Mutations in a minibinder designed against a HEPN domain-containing protein

The target is a HEPN domain-containing protein from Methanobacteriaceae.

Target sequence: MDEVTALFNKAKNKLKNSKVLYEHGGYGDSVTLSYYAMFLSAKTLLIKRKCKFGKTHQNLIKEFSRVYVHEDTFDYNIYKYLASTQYLREEVDYNPIDRIDERIAKQKINQAEKFIKESEKFI

Starting minibinder sequence: MSRYVVSIEGVSSERVKEILEELAELRRKELGIEYARVFEDEDLGLYMIVAYPDFIVYSPETKRMQIDTEEAAEFIKKRLEELGAKVKVEEQ

Modelled complex:
Amino acid sequence: MDEVTALFNKAKNKLKNSKVLYEHGGYGDSVTLSYYAMFLSAKTLLIKRKCKFGKTHQNLIKEFSRVYVHEDTFDYNIYKYLASTQYLREEVDYNPIDRIDERIAKQKINQAEKFIKESEKFI
Amino acid sequence: MSRYVVSIEGVSSERVKEILEELAELRRKELGIEYARVFEDEDLGLYMIVAYPDFIVYSPETKRMQIDTEEAAEFIKKRLEELGAKVKVEEQ
């Protein structure tokens, strides 16, 4: 199994596990895994095209936006889910207020599903 | 992690959005990054710039901005202080 296939499967597994955590009331952890489902999907697509990107999550997302959204046809509204969920993950880490409720966790699962489906167009 | 967290008091969120739009315009004109713009996530109530060299997210709800470069943090601090804002920059 090549690196692209293995990494994209890992992204799908993150989504599967985010749903499990959601079903058990682990809403904060569910959002984190929904984020990683989207992030690993974006990373997979960059690796597939042999793009170079910086080590931070922000640098990867900036390169993904350039290569797939602005220079190609990745849906802009779906891309935005990744960018704003990165914010949510960092805000929770910066200020450890458990404000992630069921509604937000379900929303992020739905967004991660759409992100993976959009990513499949480019695999 | 974003390298900088900027806490902002004493100005409206609309003023903060205007400063972000100034930065995006500067990036378009000075760096040729034609897709640089401020966009919103209405569900989370965010204003964002995600276009080389910037990754910037502002939350009116928390009055905090996450910024990944020193240059952008310095620009935003200067411009907001010129409008009378109280601005605190924390490096992560």
């Amino acid at each position: 199994m090549d690196e692209v296939t293995a990494l994209f499967n890992k992204a799908k597994n993150k989504l599967k596990n985010s749903k499990v955590l959601y079903e058990h009331g682990g809403y904060g952890d569910s959002v984190t895994l929904s984020y990683y489902a989207m992030f690993l999907s974006a990373k997979t697509l960059l690796i597939k095209r042999k793009c170079k990107f910086g080590k931070t999550h922000q640098n990867l997302i900036k390169e993904f936006s350039r290569v797939y959204v602005h220079e190609d046809t990745f849906d802009y509204n779906i891309y935005k889910y990744l960018a704003s969920t990165q914010y949510l993950r960092e805000e929770v880490d910066y200020n450890p207020i458990d404000r992630i409720d069921e509604r937000i966790a379900k929303q992020k699962i739905n967004q991660a599903e759409k992100f993976i489906k959009e990513s499949e167009k480019f695999i | 992690m974003s390298r900088y967290v900027v806490s902002i008091e004493g100005v409206s969120s609309e003023r903060v959005k205007e400063i972000l739009e100034e930065l995006a315009e500067l990036r378009r004109k000075e760096l040729g990054i034609e897709y640089a713009r401020v966009f919103e996530d209405e569900d989370l109530g965010l204003y964002m710039i995600v276009a080389y060299p910037d990754f910037i997210v502002y939350s009116p709800e928390t009055k905090r901005m996450q910024i990944d470069t020193e240059e952008a943090a310095e620009f935003i601090k200067k411009r907001l202080e010129e409008l009378g804002a109280k601005v605190k920059v924390e490096e992560q």

All structures and effects described here are computed rather than measured, with each effect obtained by comparing predicted interfaces.

1. V50H vs. the parent, which is the starting design: predicted to bind much more weakly. In the parent, V50 lies on the binder's third strand and rests against target K62 and Y79. With histidine there, the complex cannot be modelled with confidence, so no new contacts can be assigned. A small, branched side chain may suit the aliphatic stem of the lysine and the tyrosine ring better than a larger, polar imidazole does. The mutation is discarded.

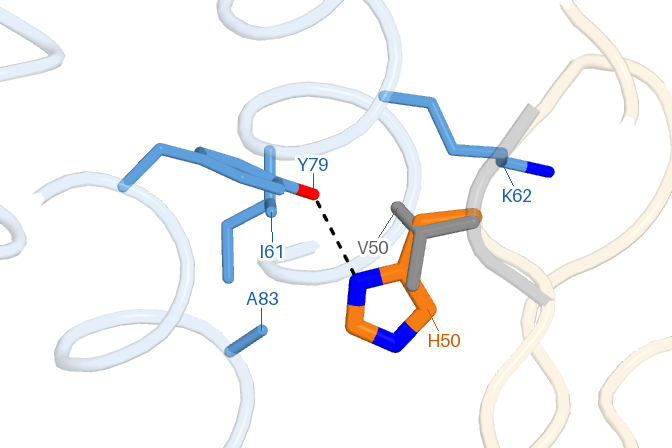
V50H with target I61, K62, Y79 and A83, with the old side chain in gray, the new one in orange and target residues in blue. The close-ups each come from a single predicted structure, whose polar contacts are dashed; the discussion ignores those that don't recur across predictions.

2. Following Q66K, predicted binding to the target is sharply reduced. Q66, on the binder's fifth strand, lies against target Y87 and hydrogen-bonds to target E91. Lysine keeps the Y87 contact and forms salt bridges with target E90 and E91, which looks favorable locally. Elsewhere, however, binder M1 loses its contact with target E90, binder Y35 leaves target R66, and binder R37 loses its hydrogen bond to target Y76. The new charge pairs apparently fail to offset these losses and the cost of stripping water from the charged groups. Q66 stays.

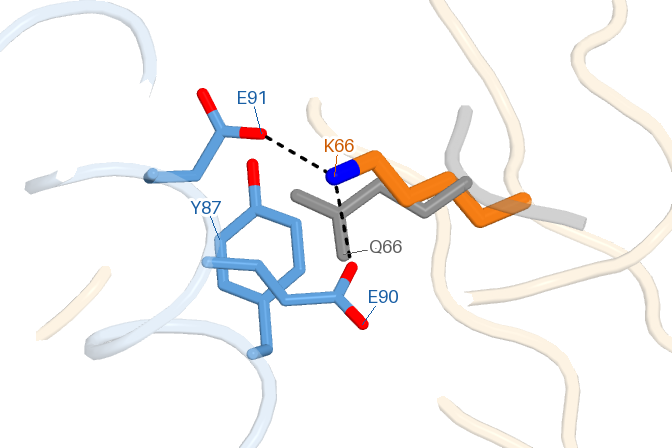
Q66K with target Y87, E90 and E91.

3. The L44N variant's affinity for the target is estimated to be close to that of the parent. L44 sits in the binder loop between the second and third strands and contacts target S84. Asparagine only grazes target S84, Q107 and K108, and the neighboring binder D43 loses both its hydrogen bond and its packing with Q107. That these losses cost so little suggests that the loop, in this form, contributes modestly to the interface. With nothing gained, the leucine is retained.

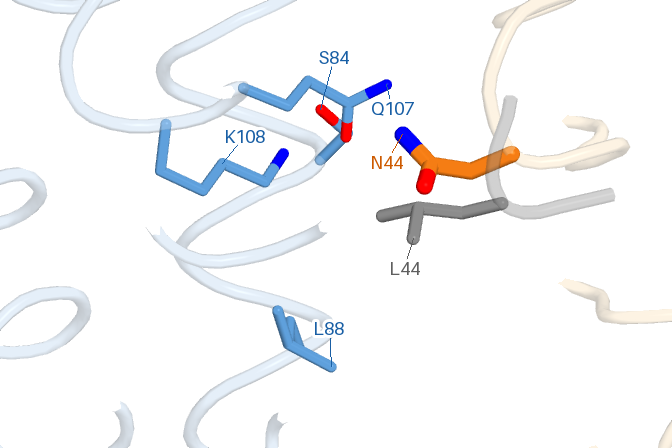
L44N with target S84, L88, Q107 and K108.

4. F39N is likely a setback. F39, on the binder's second strand, lays its ring against target Y76 and K80. Asparagine hydrogen-bonds to both and still packs against K80, but no longer against Y76. Binder R37 also loses its hold on Y76, and binder Y35 loses target R66. New contacts from binder V50 to target A83, and from binder Y52 to target K62 and R66, do not make up the difference. The Y76 and K80 patch seems better served by a broad nonpolar ring than by hydrogen bonds from a small amide. The parent is unchanged.

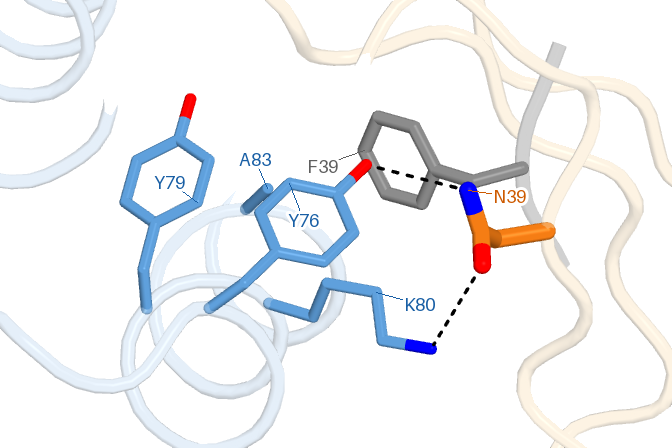
F39N with target Y76, Y79, K80 and A83.

5. M48P vs. the parent: far weaker in the prediction. M48 extends from the binder's third strand onto target A83 and S84, small helix residues that leave room for a long, flexible side chain. The proline mutant yields no reliable model of the complex. Proline cannot reach as far as methionine and lacks the backbone NH used in strand pairing, so it may both vacate the contact and distort the sheet. It is not carried forward.

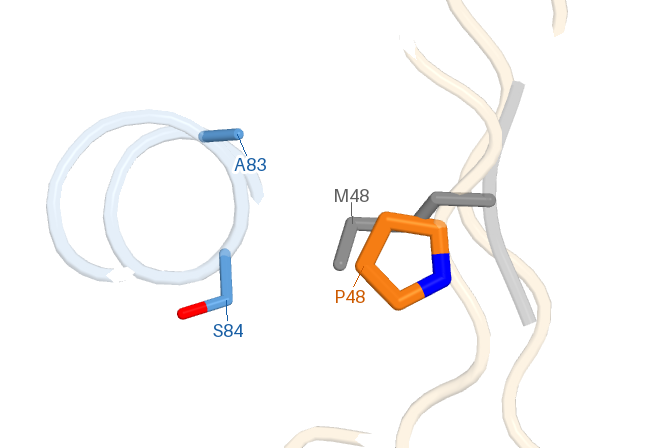
M48P with target A83 and S84.

6. Following M48R, modelled binding falls steeply. Arginine is long and compatible with a strand, yet again no trustworthy arrangement of the two chains emerges. The surface that methionine covers, target A83 and S84, offers no negative charge to pair with a guanidinium group. Taken together, the proline and arginine mutants suggest that this position needs both reach and nonpolar character. M48 is kept.

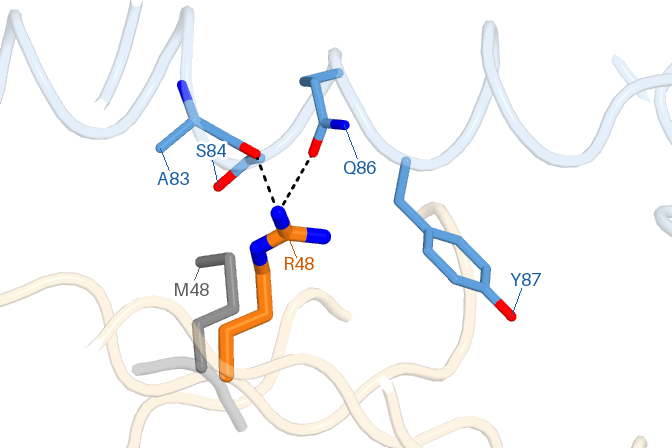
M48R with target A83, S84, Q86 and Y87.

7. The F55H variant's affinity is estimated to be far below that of the parent. F55, on the binder's fourth strand, bridges target helices, touching Q58, I61 and K62 on one side and A83 and Q86 on the other. Histidine maintains the contacts with Q58, I61 and K62 but loses those with A83 and Q86. The smaller, more polar ring probably fills this groove incompletely, so aromatic character alone does not appear to suffice. The phenylalanine remains.

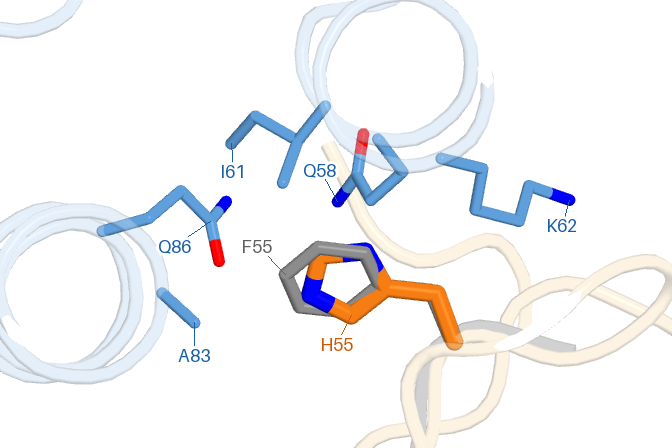
F55H with target Q58, I61, K62, A83 and Q86.

8. L46Q is likely a major setback. L46 lies on the binder's third strand, on the same face as M48 and V50, and packs against target S84 and Y87. The placement of the glutamine mutant on the target is too uncertain for its contacts to be read. Glutamine is not much different from leucine in size, so the probable difficulty is a polar amide where a compact hydrocarbon met the tyrosine ring. The mutation is dropped.

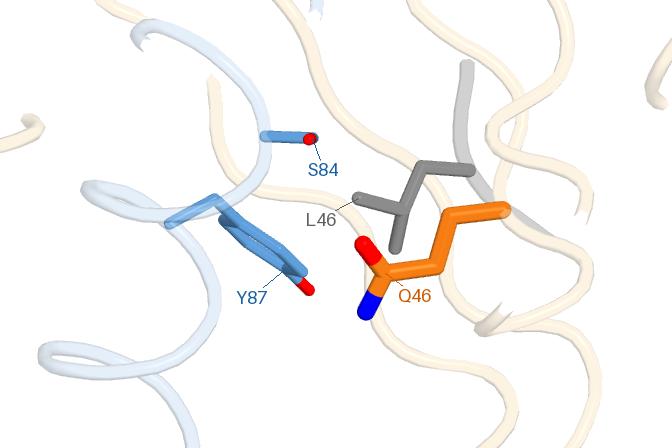
L46Q with target S84 and Y87.

9. L46Y vs. the parent: predicted to be much weaker. Tyrosine might in principle stack with target Y87, but this mutant also fails to give a dependable bound structure. Its long, rigid side chain may not fit the space that leucine occupies against target S84 and Y87. Since both a polar and a bulky replacement fare badly, the site appears to select for shape as well as hydrophobicity. L46 is left in place.

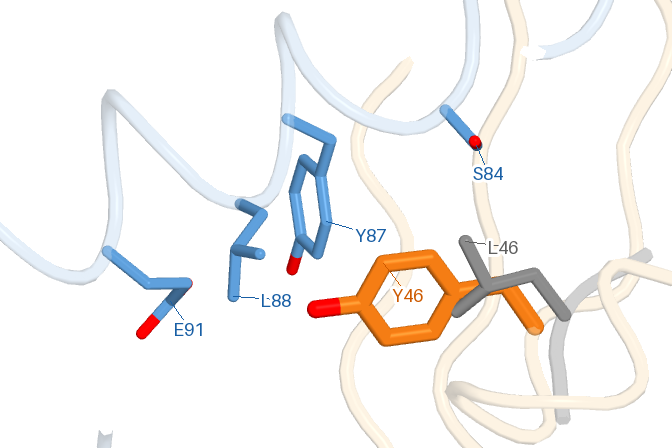
L46Y with target S84, Y87, L88 and E91.

10. Following Q66F, predicted binding to the target is enhanced. Phenylalanine gives up the glutamine's hydrogen bond to target E91 but keeps the contact with Y87 and now packs against target E90, E91 and Y94 as well. The tyrosine rings and the methylene groups of the glutamates can together present a largely nonpolar surface. Set beside Q66K, this result suggests that covering the patch is worth more than pairing with its charges. The Q66F mutant becomes the parent.

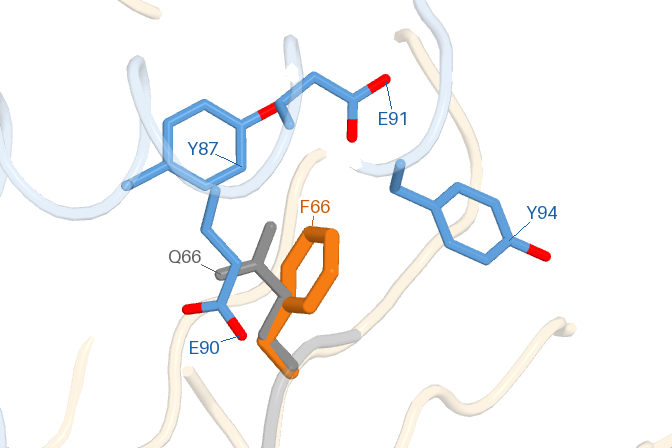
Q66F with target Y87, E90, E91 and Y94.

11. The D54E variant's affinity is estimated to be lower than that of the new parent. D54, on the binder's fourth strand, makes only glancing contact with target K62, and the longer glutamate does no more. Binder T62 gains a contact with target E91, and binder D68 gains one with target Q58. The contacts do not explain the decline. The aspartate is retained.

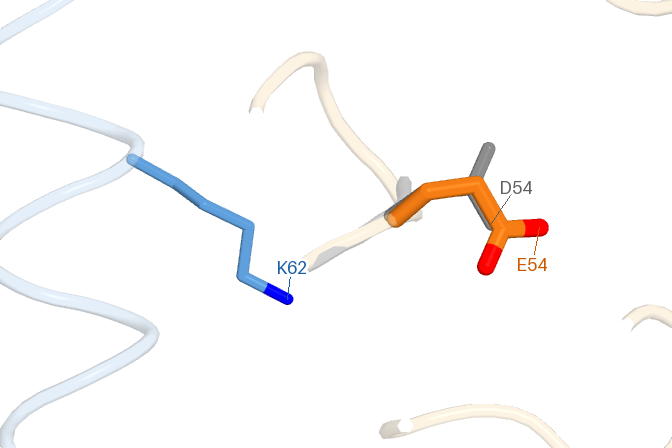
D54E with target K62.

12. Y35D is likely a large step backward. Y35, in a binder loop, rests against target R66 and H70. Aspartate keeps the H70 contact but loses R66, forming no salt bridge despite the opposite charges. The interface also shifts: binder E40 loses its backbone hydrogen bond to target K80, and binder M48 leaves target A83. Binder V50 trades target K62 for A83 and gains a backbone hydrogen bond to target Y79. The broad tyrosine ring may brace this edge of the interface in a way that a short carboxylate cannot. Y35 stays.

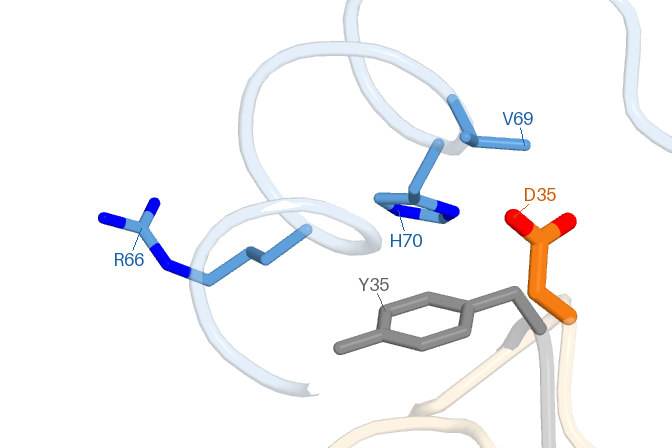
Y35D with target R66, V69 and H70.

13. V50Y vs. the parent: weaker, as modelled. Tyrosine keeps the valine's contact with target Y79, reaches target I61 and A83, and hydrogen-bonds to Q86 and to the backbone of A83. It loses target K62, however, and binder Y35 loses target R66. The predicted penalty is smaller than for histidine, but both results fit the idea that a ring is too large here and disturbs how the sheet sits on the helices. Additional local contacts need not improve the whole interface, and V50 is kept.

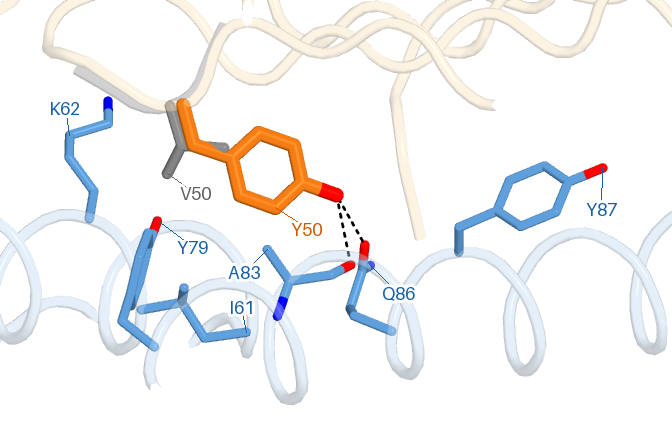
V50Y with target I61, K62, Y79, A83, Q86 and Y87.

14. Following D43L, binding is predicted to strengthen. D43, in the loop after the binder's second strand, touches and hydrogen-bonds to target Q107. Leucine cannot make that bond, but it still packs against Q107 and also reaches target I104. Binder E40 loses its backbone hydrogen bond to target K80. Covering the isoleucine with another aliphatic side chain probably outweighs these polar interactions, for which water can compete. D43L joins Q66F in the parent.

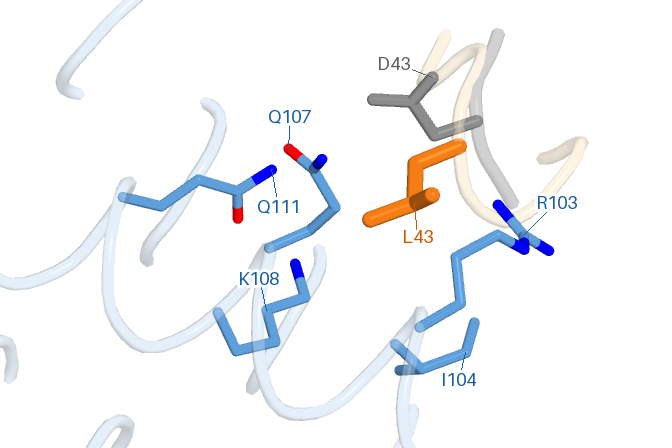
D43L with target R103, I104, Q107, K108 and Q111.

15. The R64Y variant's affinity is estimated to be lower than that of this double-mutant parent. R64, on the binder's fifth strand, forms a salt bridge with target E91 and lies against target Y94. Tyrosine preserves only the Y94 contact. Elsewhere, binder Y35, F39 and L46 lose contact with target R66, Y76 and S84, respectively. Binder V50 and T62 gain target Y79 and N95, and binder L44 gains a backbone hydrogen bond to target R99. Arginine probably suits this position because it supplies both packing and a partner for E91, which binder F66 cannot hydrogen-bond to. R64 is retained.

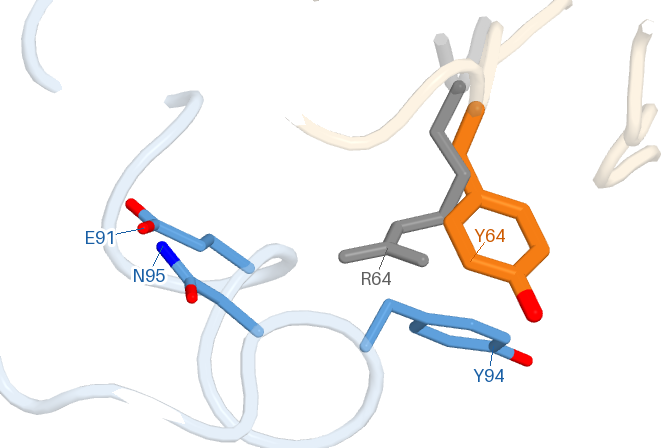
R64Y with target E91, Y94 and N95.

16. M1K is likely neutral. In the parent, the binder's N-terminal methionine only brushes target Q58, E90 and D93. The lysine makes a backbone hydrogen bond to Q58 but no salt bridge with either acidic residue, while binder V50 gains a contact with target Y79. A chain end is often mobile and solvated, which may explain why its side chain matters little. The mutation is not adopted.

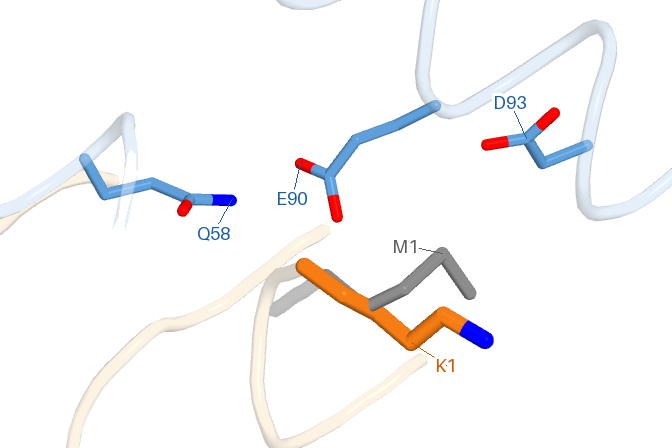
M1K with target Q58, E90 and D93.

The best design overall carries D43L and Q66F. It is predicted to bind more strongly than the starting design, and its interface is modelled with confidence.

Final minibinder sequence: MSRYVVSIEGVSSERVKEILEELAELRRKELGIEYARVFEDELLGLYMIVAYPDFIVYSPETKRMFIDTEEAAEFIKKRLEELGAKVKVEEQ

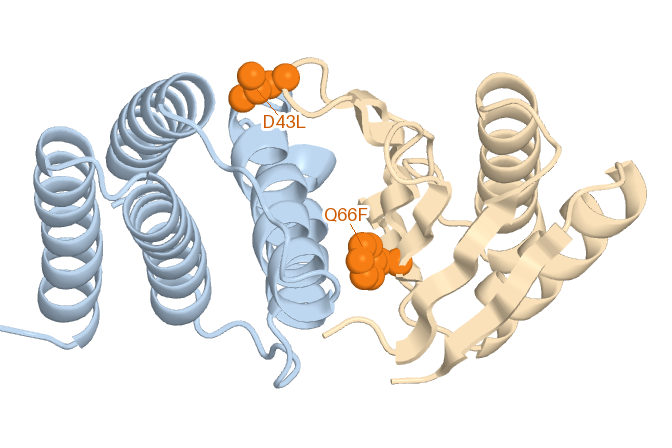
The whole final complex, with the target in pale blue, the binder in pale orange and the side chains that differ from the start as orange spheres.

For this target, the predictions favor a sheet that presents well-fitted nonpolar side chains to the helices. Its center consists of binder L46 against target S84 and Y87, M48 over target A83 and S84, a small V50 beside target K62, and F55 between target I61 and Q86. Aromatic rings are favored at binder position 39, against target Y76 and K80, and at position 35, against target R66 and H70. The predicted gains come from phenylalanine at 66, covering target Y87, E90, E91 and Y94, and leucine at 43, reaching target I104.

Among polar contacts, the predictions favor keeping the salt bridge from binder R64 to target E91. The salt bridge from binder D68 to target K62 and the hydrogen bonds from binder R37 and D41 to target Y76 and S84 persist in the final model, although these binder residues are not themselves mutated. Binder positions 1 and 44 each tolerate the polar replacement tried. The predictions disfavor polar or charged replacements in the nonpolar center, proline at 48, rings at 46 or 50, glutamate at 54, and trading the residue at 35 or 66 for a charge merely because an opposite charge lies nearby.